# Changing a minibinder against a DUF1934 domain-containing protein

The target is a DUF1934 domain-containing protein from unclassified Oscillospiraceae.

Target sequence: MRKTVEIITTAYEKPFVTECMYNDDAKFLKIKWKQKHEGDHKETFYDISMDKETGIATITRKGEIRSVLSFNTAERTKAVFMTPYGEITLDIDTHYINMPSVLADKFEIGYDIRHDDGNVEKNVFAVRFVKG

Starting binder: MNKFKKEIEELISRLLRKYGIEDDKEILEKIANSDDSDVEKEVSKNEELEEIVKEILKFLKRYGLPQSRKLAISLFRYVIKSMM

The predicted pose of the binder on its target:
């Protein structure tokens, strides 16, 4: 099913509005979109999957840089980035994963990325459903 | 050619010219031939090098990479080494 959403992240100055492929069933919440970043020749593909049984979410990015971020409030997970200079793996601590509901019009993940030097980068990622 | 690699190399080249560092062989050789911790020490002593690292961090953000100072230092060193 196609939906219009706002992609909200600490990496963007303002929300990115796009159509996505959206599926929300008893087992999974899945959200897919593509995005042509400023100055890019090719589109980047994004794939969000939230497994409702395990509570594990992933964000996969397929573009000039490929990455897979995993999220679980029950235990520490990994962010993996594949760059031309090598693969980078960092720890993720997930504080919350908030599902859409009658009270909330967005899917939201609050998390930290931990660096080897002890530095902690605080992040929020959200997909907000735009009213038609 | 990978666009990320091309753009980071162009960015660092432009910044080296902006700050007049591209002709300073002593600094460039030190960066290219040292490990990340030694490069960090050189960057912490030099305001222009700190500004270059800040710009690399902004570049990382644009590509969805962690804004890690360690990663920025490693990229800086590898790019300088590739230019020499």
């Amino acid at each position: 099913m196609r939906k219009t959403v706002e992609i909200i992240t600490t990496a963007y100055e303002k929300p990115f509005v796009t159509e996505c492929m959206y599926n929300d069933d008893a087992k999974f919440l899945k959200i897919k979109w593509k995005q042509k970043h400023e100055g890019d020749h090719k589109e980047t593909f994004y794939d969000i999957s939230m497994d409702k049984e395990t509570g594990i979410a992933t964000i996969t990015r397929k573009g000039e840089i490929r990455s897979v971020l995993s999220f679980n409030t029950a235990e520490r997970t990994k962010a993996v980035f594949m760059t031309p200079y090598g693969e980078i793996t960092l720890d993720i601590d997930t504080h919350y994963i908030n599902m859409p509901s009658v009270l909330a019009d967005k899917f939201e993940i609050g998390y930290d990325i931990r660096h080897d030097d002890g530095n902690v980068e605080k992040n929020v990622f959200a997909v907000r459903f735009v009213k038609g | 050619m990978n666009k990320f690699k091309k753009e980071i190399e162009e960015l660092i080249s432009r910044l080296l010219r902006k700050y007049g560092i591209e002709d300073d062989k002593e600094i460039l050789e030190k960066i290219a031939n040292s490990d990340d911790s030694d490069v960090e020490k050189e960057v912490s002593k030099n305001e222009e090098l700190e500004e270059i690292v800040k710009e690399i961090l902004k570049f990382l953000k644009r590509y969805g990479l962690p804004q890690s100072r360690k990663l920025a230092i490693s990229l800086f060193r590898y790019v300088i080494k590739s230019m020499m």

Every structure and outcome below reflects a computational model's view of the interface, and none comes from a laboratory measurement.

## 1. N2H+K61L

N2H+K61L is predicted to destabilize the complex relative to the starting binder. Originally, the binder's loop residue N2 only grazes target E64 and P84, while K61 in helix 4 rests against target A11. The mutant cannot be placed reliably on the target, so no new contacts show which change is responsible. The starting binder remains the current lead.

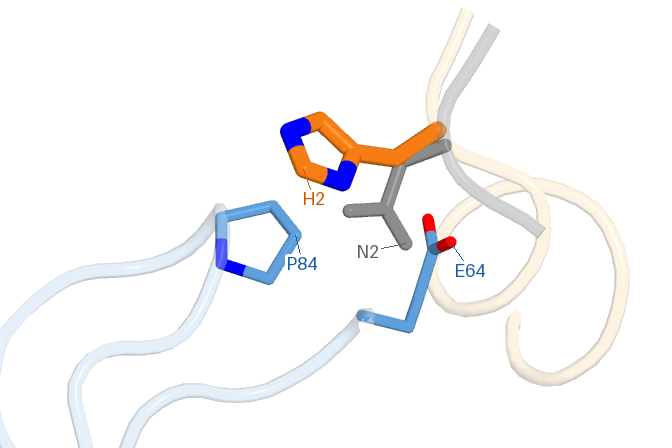
N2H beside target E64 and P84, with the old side chain in gray, the new one in orange and the target's residues in blue. Here and below, any dashes link polar atoms that lie close in one sampled model; the discussion ignores those that don't recur across predictions.

## 2. F4D+Y78S

F4D+Y78S is expected to reduce affinity. In the current lead, F4 in helix 1 lies against target I65, P84 and Y85, and Y78 in helix 5 also meets target Y85. The mutant has no dependable binding geometry. Exchanging aromatic rings for small polar groups probably leaves this nonpolar patch poorly covered, although the effects of the two changes cannot be separated.

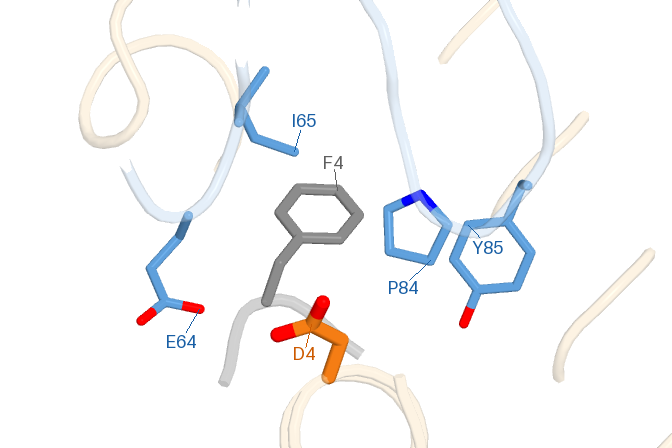
F4D, with the mutant laid onto the earlier design's pose, near target E64, I65, P84 and Y85.

## 3. L65K

The single change L65K is predicted to destabilize the complex. Binder L65 sits in the loop between helices 4 and 5, where it nestles against target I65 and F81. With lysine there, no convincing arrangement of the two proteins emerges. A likely reason is the cost of drawing a charged amino group out of water and into hydrophobic surroundings.

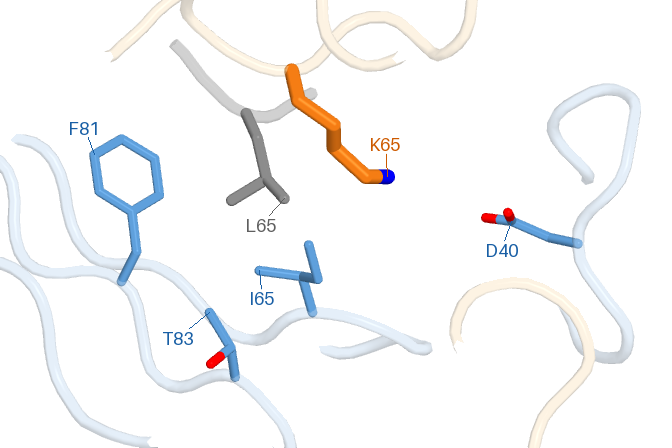
Binder L65K among target D40, I65, F81 and T83.

## 4. Q67F+L71W

With Q67F+L71W, predicted affinity is essentially unchanged. The binder's loop residue Q67 skims target E121, and F67 makes similarly faint contact with target H115 and N119. In binder helix 5, W71 keeps the leucine's contact with target I88 and also reaches target T83. Position 71 appears to have room for a larger hydrophobic group, but the pair brings no net benefit and is not kept.

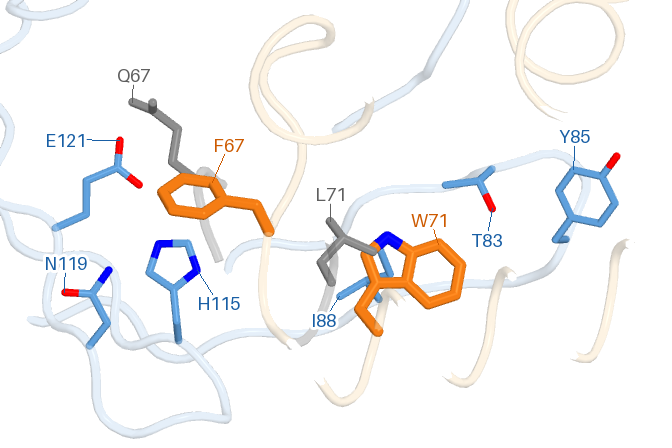
L71W and Q67F with target T83, Y85, I88, H115, N119 and E121.

## 5. M1H

M1H is predicted to stabilize the complex greatly. Neither methionine nor histidine at the binder's N-terminus makes a lasting contact with the target. Elsewhere, binder K3 gains contact with target H41, binder K61 meets target E13 and forms a salt bridge with it, and binder L75 loses touch with target Y85. The effect may be indirect, since the contacts at position 1 do not explain it. This mutant becomes the current lead.

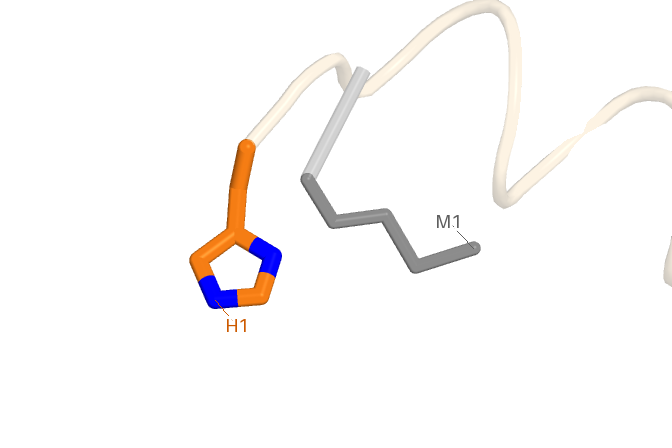
M1H, with no target residue close enough to be drawn.

## 6. I8E+K61E

I8E+K61E is expected to reduce affinity sharply. In the current lead, I8 in helix 1 touches target Y85, and K61 pairs with target E13. The mutant yields no trustworthy model of the complex. One glutamate would replace a hydrophobic contact with a charge, and the other could turn attraction to target E13 into repulsion. Either or both may account for the loss.

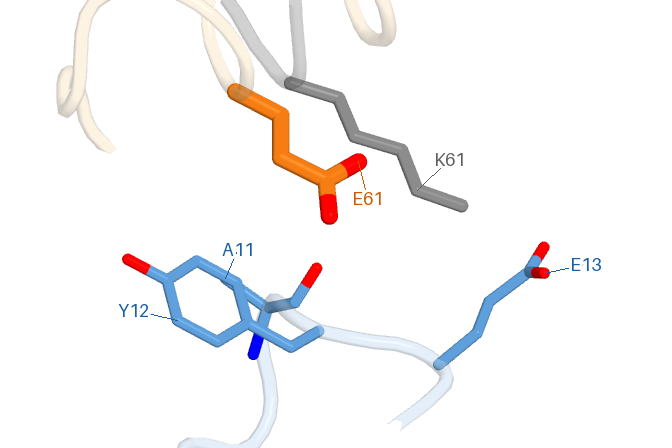
K61E near target A11, Y12 and E13.

## 7. K3T+L65I

K3T+L65I is expected to enhance affinity. In binder helix 1, T3 retains a backbone hydrogen bond to target E64 but gives up the lysine's contacts with target G39 and H41. Binder I65 meets the same target residues as the leucine it replaces: R61, I65 and F81. Binder F4 gains a backbone hydrogen bond to target E64, and binder S68 reaches target I113, while the salt bridge from binder K61 to target E13 disappears.

That bridge therefore seems dispensable. The new β-branched side chains may seat the backbone more favorably, but neither can be credited alone. Both changes join M1H in the current lead.

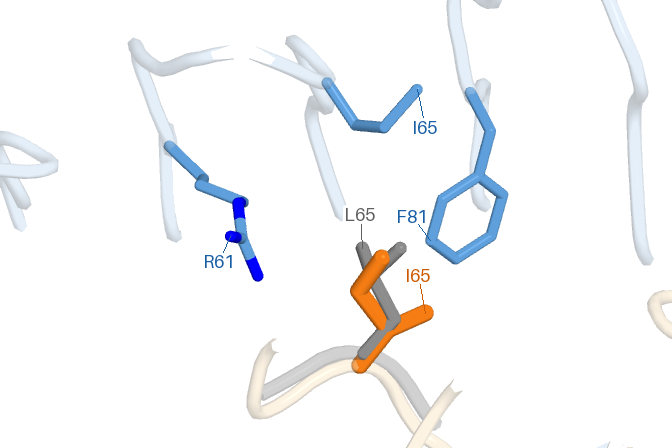
Binder L65I against target R61, I65 and F81.

## 8. S74M

S74M is predicted to destabilize the complex severely. Serine and methionine at this helix 5 position both contact target I88, so the longer side chain finds no new partner. Meanwhile, binder R62 and S68 lose their packing with target E38 and I113, respectively, and binder Q67 loses its hydrogen bond to the backbone of target A11. The extra bulk probably nudges the binder out of position.

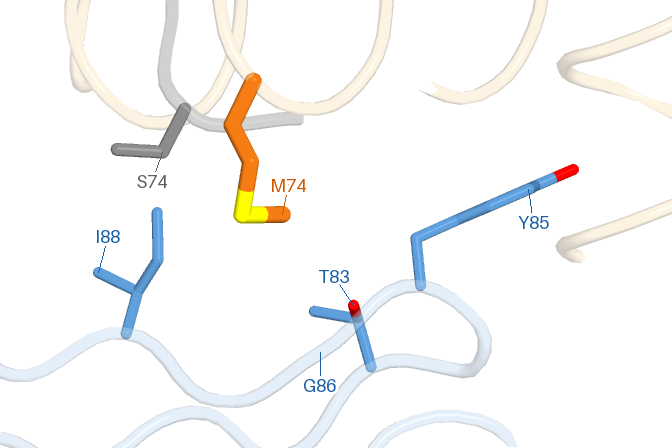
S74M beside target T83, Y85, G86 and I88.

## 9. I8M+K61F

Together, the changes I8M+K61F are expected to reduce affinity greatly. Binder M8 only brushes target Y85, against which isoleucine sits snugly. Binder F61 spreads over target A11, Y12 and E13, whereas the lysine scarcely reaches A11, but the hydrogen bond from binder Q67 to the target A11 backbone is lost. The added aromatic contact evidently does not rescue the pair, perhaps because it comes at the expense of existing interactions.

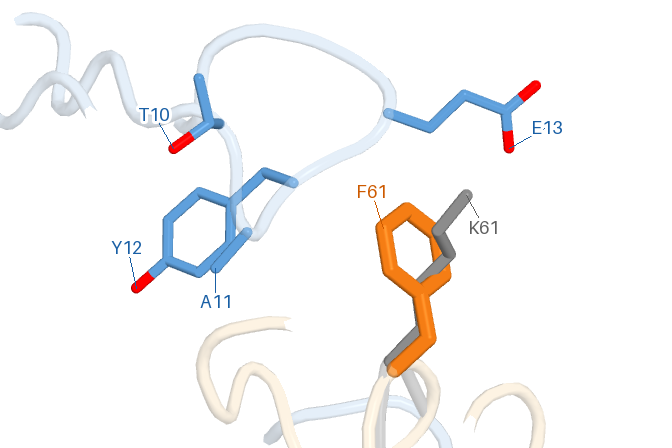
K61F alongside target T10, A11, Y12 and E13.

## 10. Y63K+I65T

Y63K+I65T is predicted to destabilize the complex strongly. Binder Y63, in helix 4, lies against target G39 and hydrogen bonds to its backbone. K63 instead bonds to the backbone of target E38 and forms a salt bridge with target D40. Binder T65 still touches target F81 and hydrogen bonds to target R61, but loses the isoleucine's contact with target I65.

Binder R62 also loses its main-chain hydrogen bonds with target E38 and G39, and binder Q67 its bond to target A11. The new polar interactions appear to be poor compensation for lost backbone pairing and hydrophobic contact.

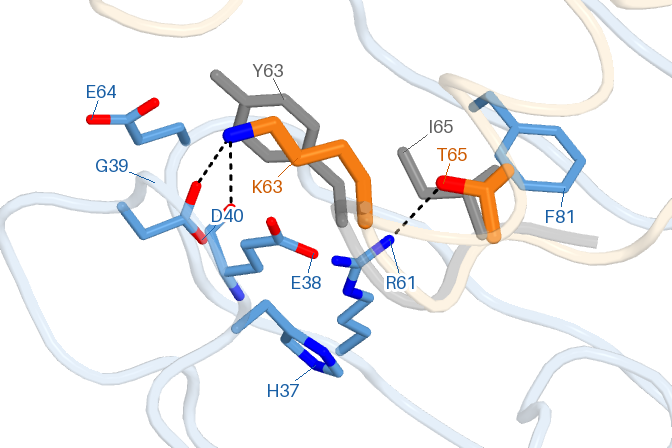
Binder Y63K and I65T with target H37, E38, G39, D40, R61, E64 and F81.

## 11. S37K+P66L

S37K+P66L leaves the predicted stability of the complex about the same. Binder position 37, in helix 3, has no persistent target contact as either residue. In the binder's loop, L66 keeps the proline's contact with target F81 and adds target I113, just as binder S68 lets go of that residue. Binder K61 also regains contact with target E13. These shifts may roughly cancel, and the current lead stands.

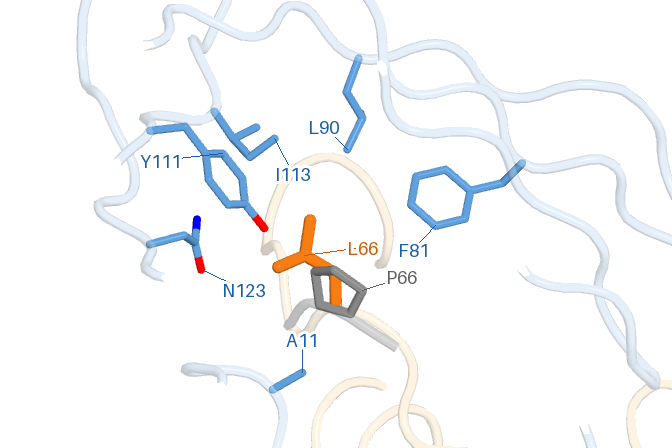
P66L among target A11, F81, L90, Y111, I113 and N123.

## 12. S74M+L75Y

S74M+L75Y is expected to reduce affinity by a wide margin. Both original helix 5 residues lean on target I88, and the mutant has no well-defined placement on the target. Crowding around that isoleucine is a plausible cause. Because S74M alone already carries a large predicted penalty, the result says little about L75Y except that it fails to compensate.

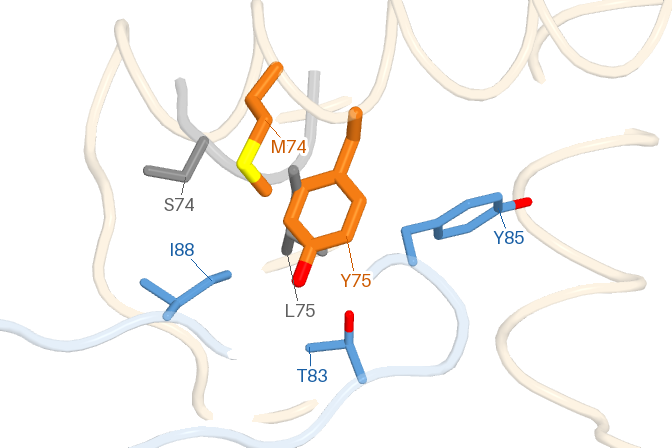
L75Y and S74M near target T83, Y85 and I88.

## 13. R62K

R62K is expected to leave affinity much as it is. This helix 4 residue pairs its backbone with that of target E38 and G39 whether it is arginine or lysine. The lysine also preserves packing with target E38 and extends it to G39. Main-chain hydrogen bonds can survive a swap between similar side chains, which probably explains the tolerance. The current lead keeps R62.

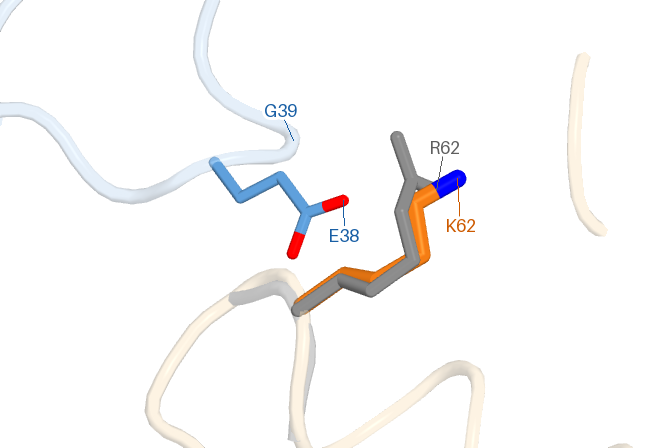
R62K next to target E38 and G39.

## 14. Q67I+L71A

The pair Q67I+L71A is predicted to destabilize the complex greatly. Binder I67 cannot make the glutamine's hydrogen bond to the target A11 backbone and merely grazes target E121. Binder A71 hardly reaches target I88 and L90, whereas leucine fits against target F81 and I88. Although binder F4 gains contact with target P84, binder R62 and Y63 lose their hydrogen bonds to the target's E38–G39 backbone.

The tolerance of tryptophan in mutant 4 suggests that position 71 needs bulk, but neither mutant separates it from position 67.

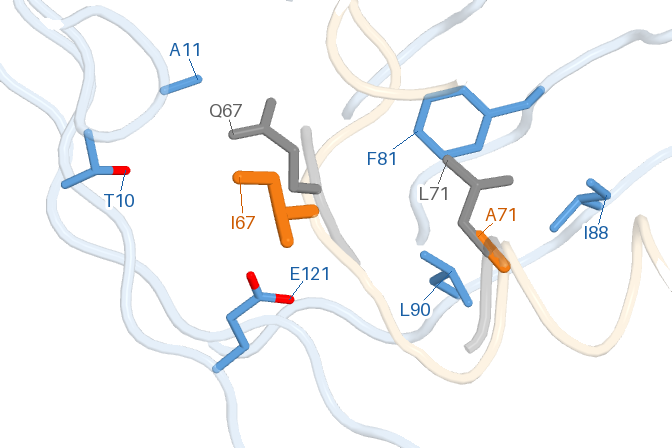
Q67I and L71A with target T10, A11, F81, I88, L90 and E121.

## 15. K61E+Y63D

K61E+Y63D is expected to reduce affinity steeply. Binder E61 settles more closely against target A11. Binder D63 keeps a backbone hydrogen bond to target R61, but loses the tyrosine's hold on target G39 and brings a negative charge close to target D40. Hydrogen bonds from binder N2 and F4 to target E64, and from binder R62 to target E38, also vanish. Repulsion from this acidic surface probably outweighs new contacts of binder F4 with target P84 and binder R69 with target H115.

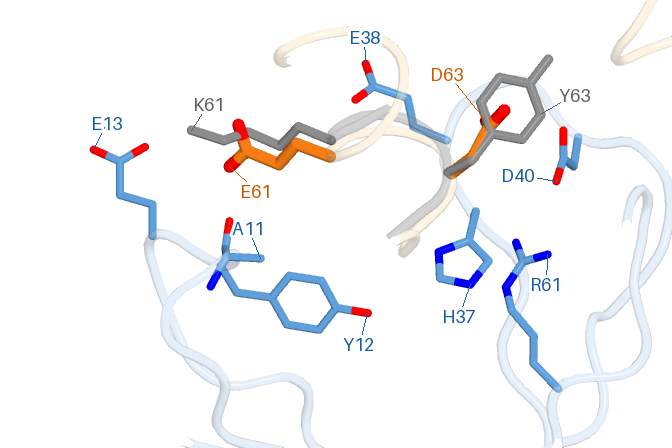
Y63D and K61E with target A11, Y12, E13, H37, E38, D40 and R61.

## 16. K70A

K70A is predicted to destabilize the complex. In binder helix 5, K70 lies along target L90 and forms a salt bridge with target D116. Alanine still touches target L90 and adds H115, but it cannot pair with the aspartate, and binder P66 loses contact with target F81. The missing charge pair is the simplest explanation, with looser loop packing a possible contributor.

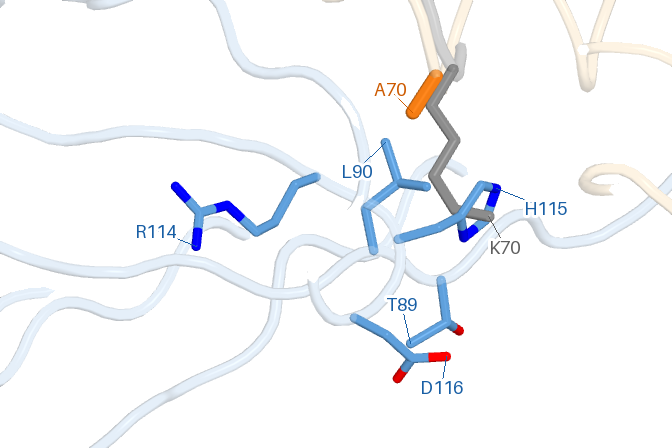
K70A near target T89, L90, R114, H115 and D116.

## 17. E9Y+G64W

E9Y+G64W is expected to reduce affinity drastically. In the current lead, E9 in helix 1 both touches and hydrogen bonds to target Y85, while the loop residue G64 lies just within reach of target A11, Y12, H37, Y46 and R61. No credible bound structure emerges for the mutant. Tryptophan may be too large for the glycine's enclosed site, though losing the glutamate's hydrogen bond could also matter.

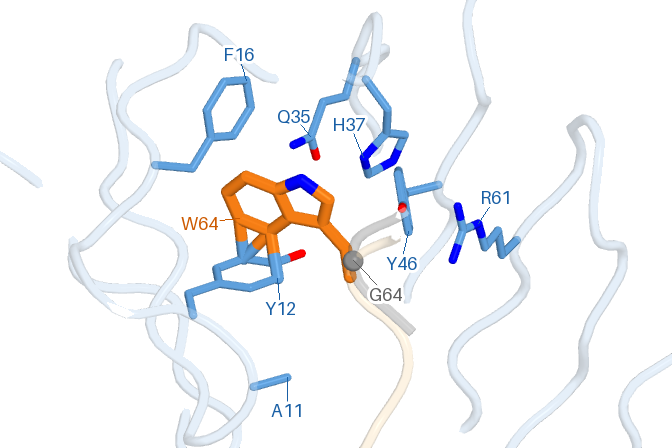
G64W among target A11, Y12, F16, Q35, H37, Y46 and R61.

## The best design and what the target favors

The best design overall is mutant 7, which carries M1H+K3T+L65I. Its interface is modelled with confidence, and the changes together are expected to enhance affinity greatly over the starting binder.

Final binder: HNTFKKEIEELISRLLRKYGIEDDKEILEKIANSDDSDVEKEVSKNEELEEIVKEILKFLKRYGIPQSRKLAISLFRYVIKSMM

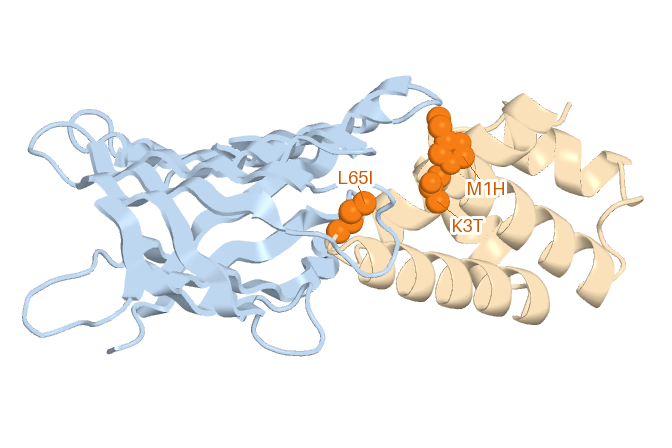
The whole final complex, with the target in pale blue, the binder in pale orange and the side chains that differ from the start as orange spheres.

The predictions favor a binder that covers the hydrophobic surface formed by target I65, F81, Y85 and I88. Binder F4, I8, I65, L71, L75 and Y78 supply the aromatic and aliphatic side chains for this. Mutants that put charged, polar or very small residues at binder positions 4, 8, 65, 71 or 78 fare worse, although only L65K shows this in isolation. Extra bulk is not always useful: at binder position 74, serine is strongly preferred to methionine.

Around this surface, the models favor hydrogen bonds involving the backbone. Binder residues 2 to 4 engage target E64, binder R62 and Y63 hold the target's E38–G39 segment, and binder Q67 reaches target A11. Binder position 62 accepts arginine or lysine, and position 70 is better served by lysine, opposite target D116, than by alanine. Histidine is favored at binder position 1, for reasons the contacts leave open.

The paired changes also suggest avoiding acidic residues at binder positions 61 and 63, near target E13 and D40, and a bulky residue at binder position 64. Above all, the predictions favor preserving the existing backbone pairing and hydrophobic fit over adding a salt bridge or aromatic contact at their expense.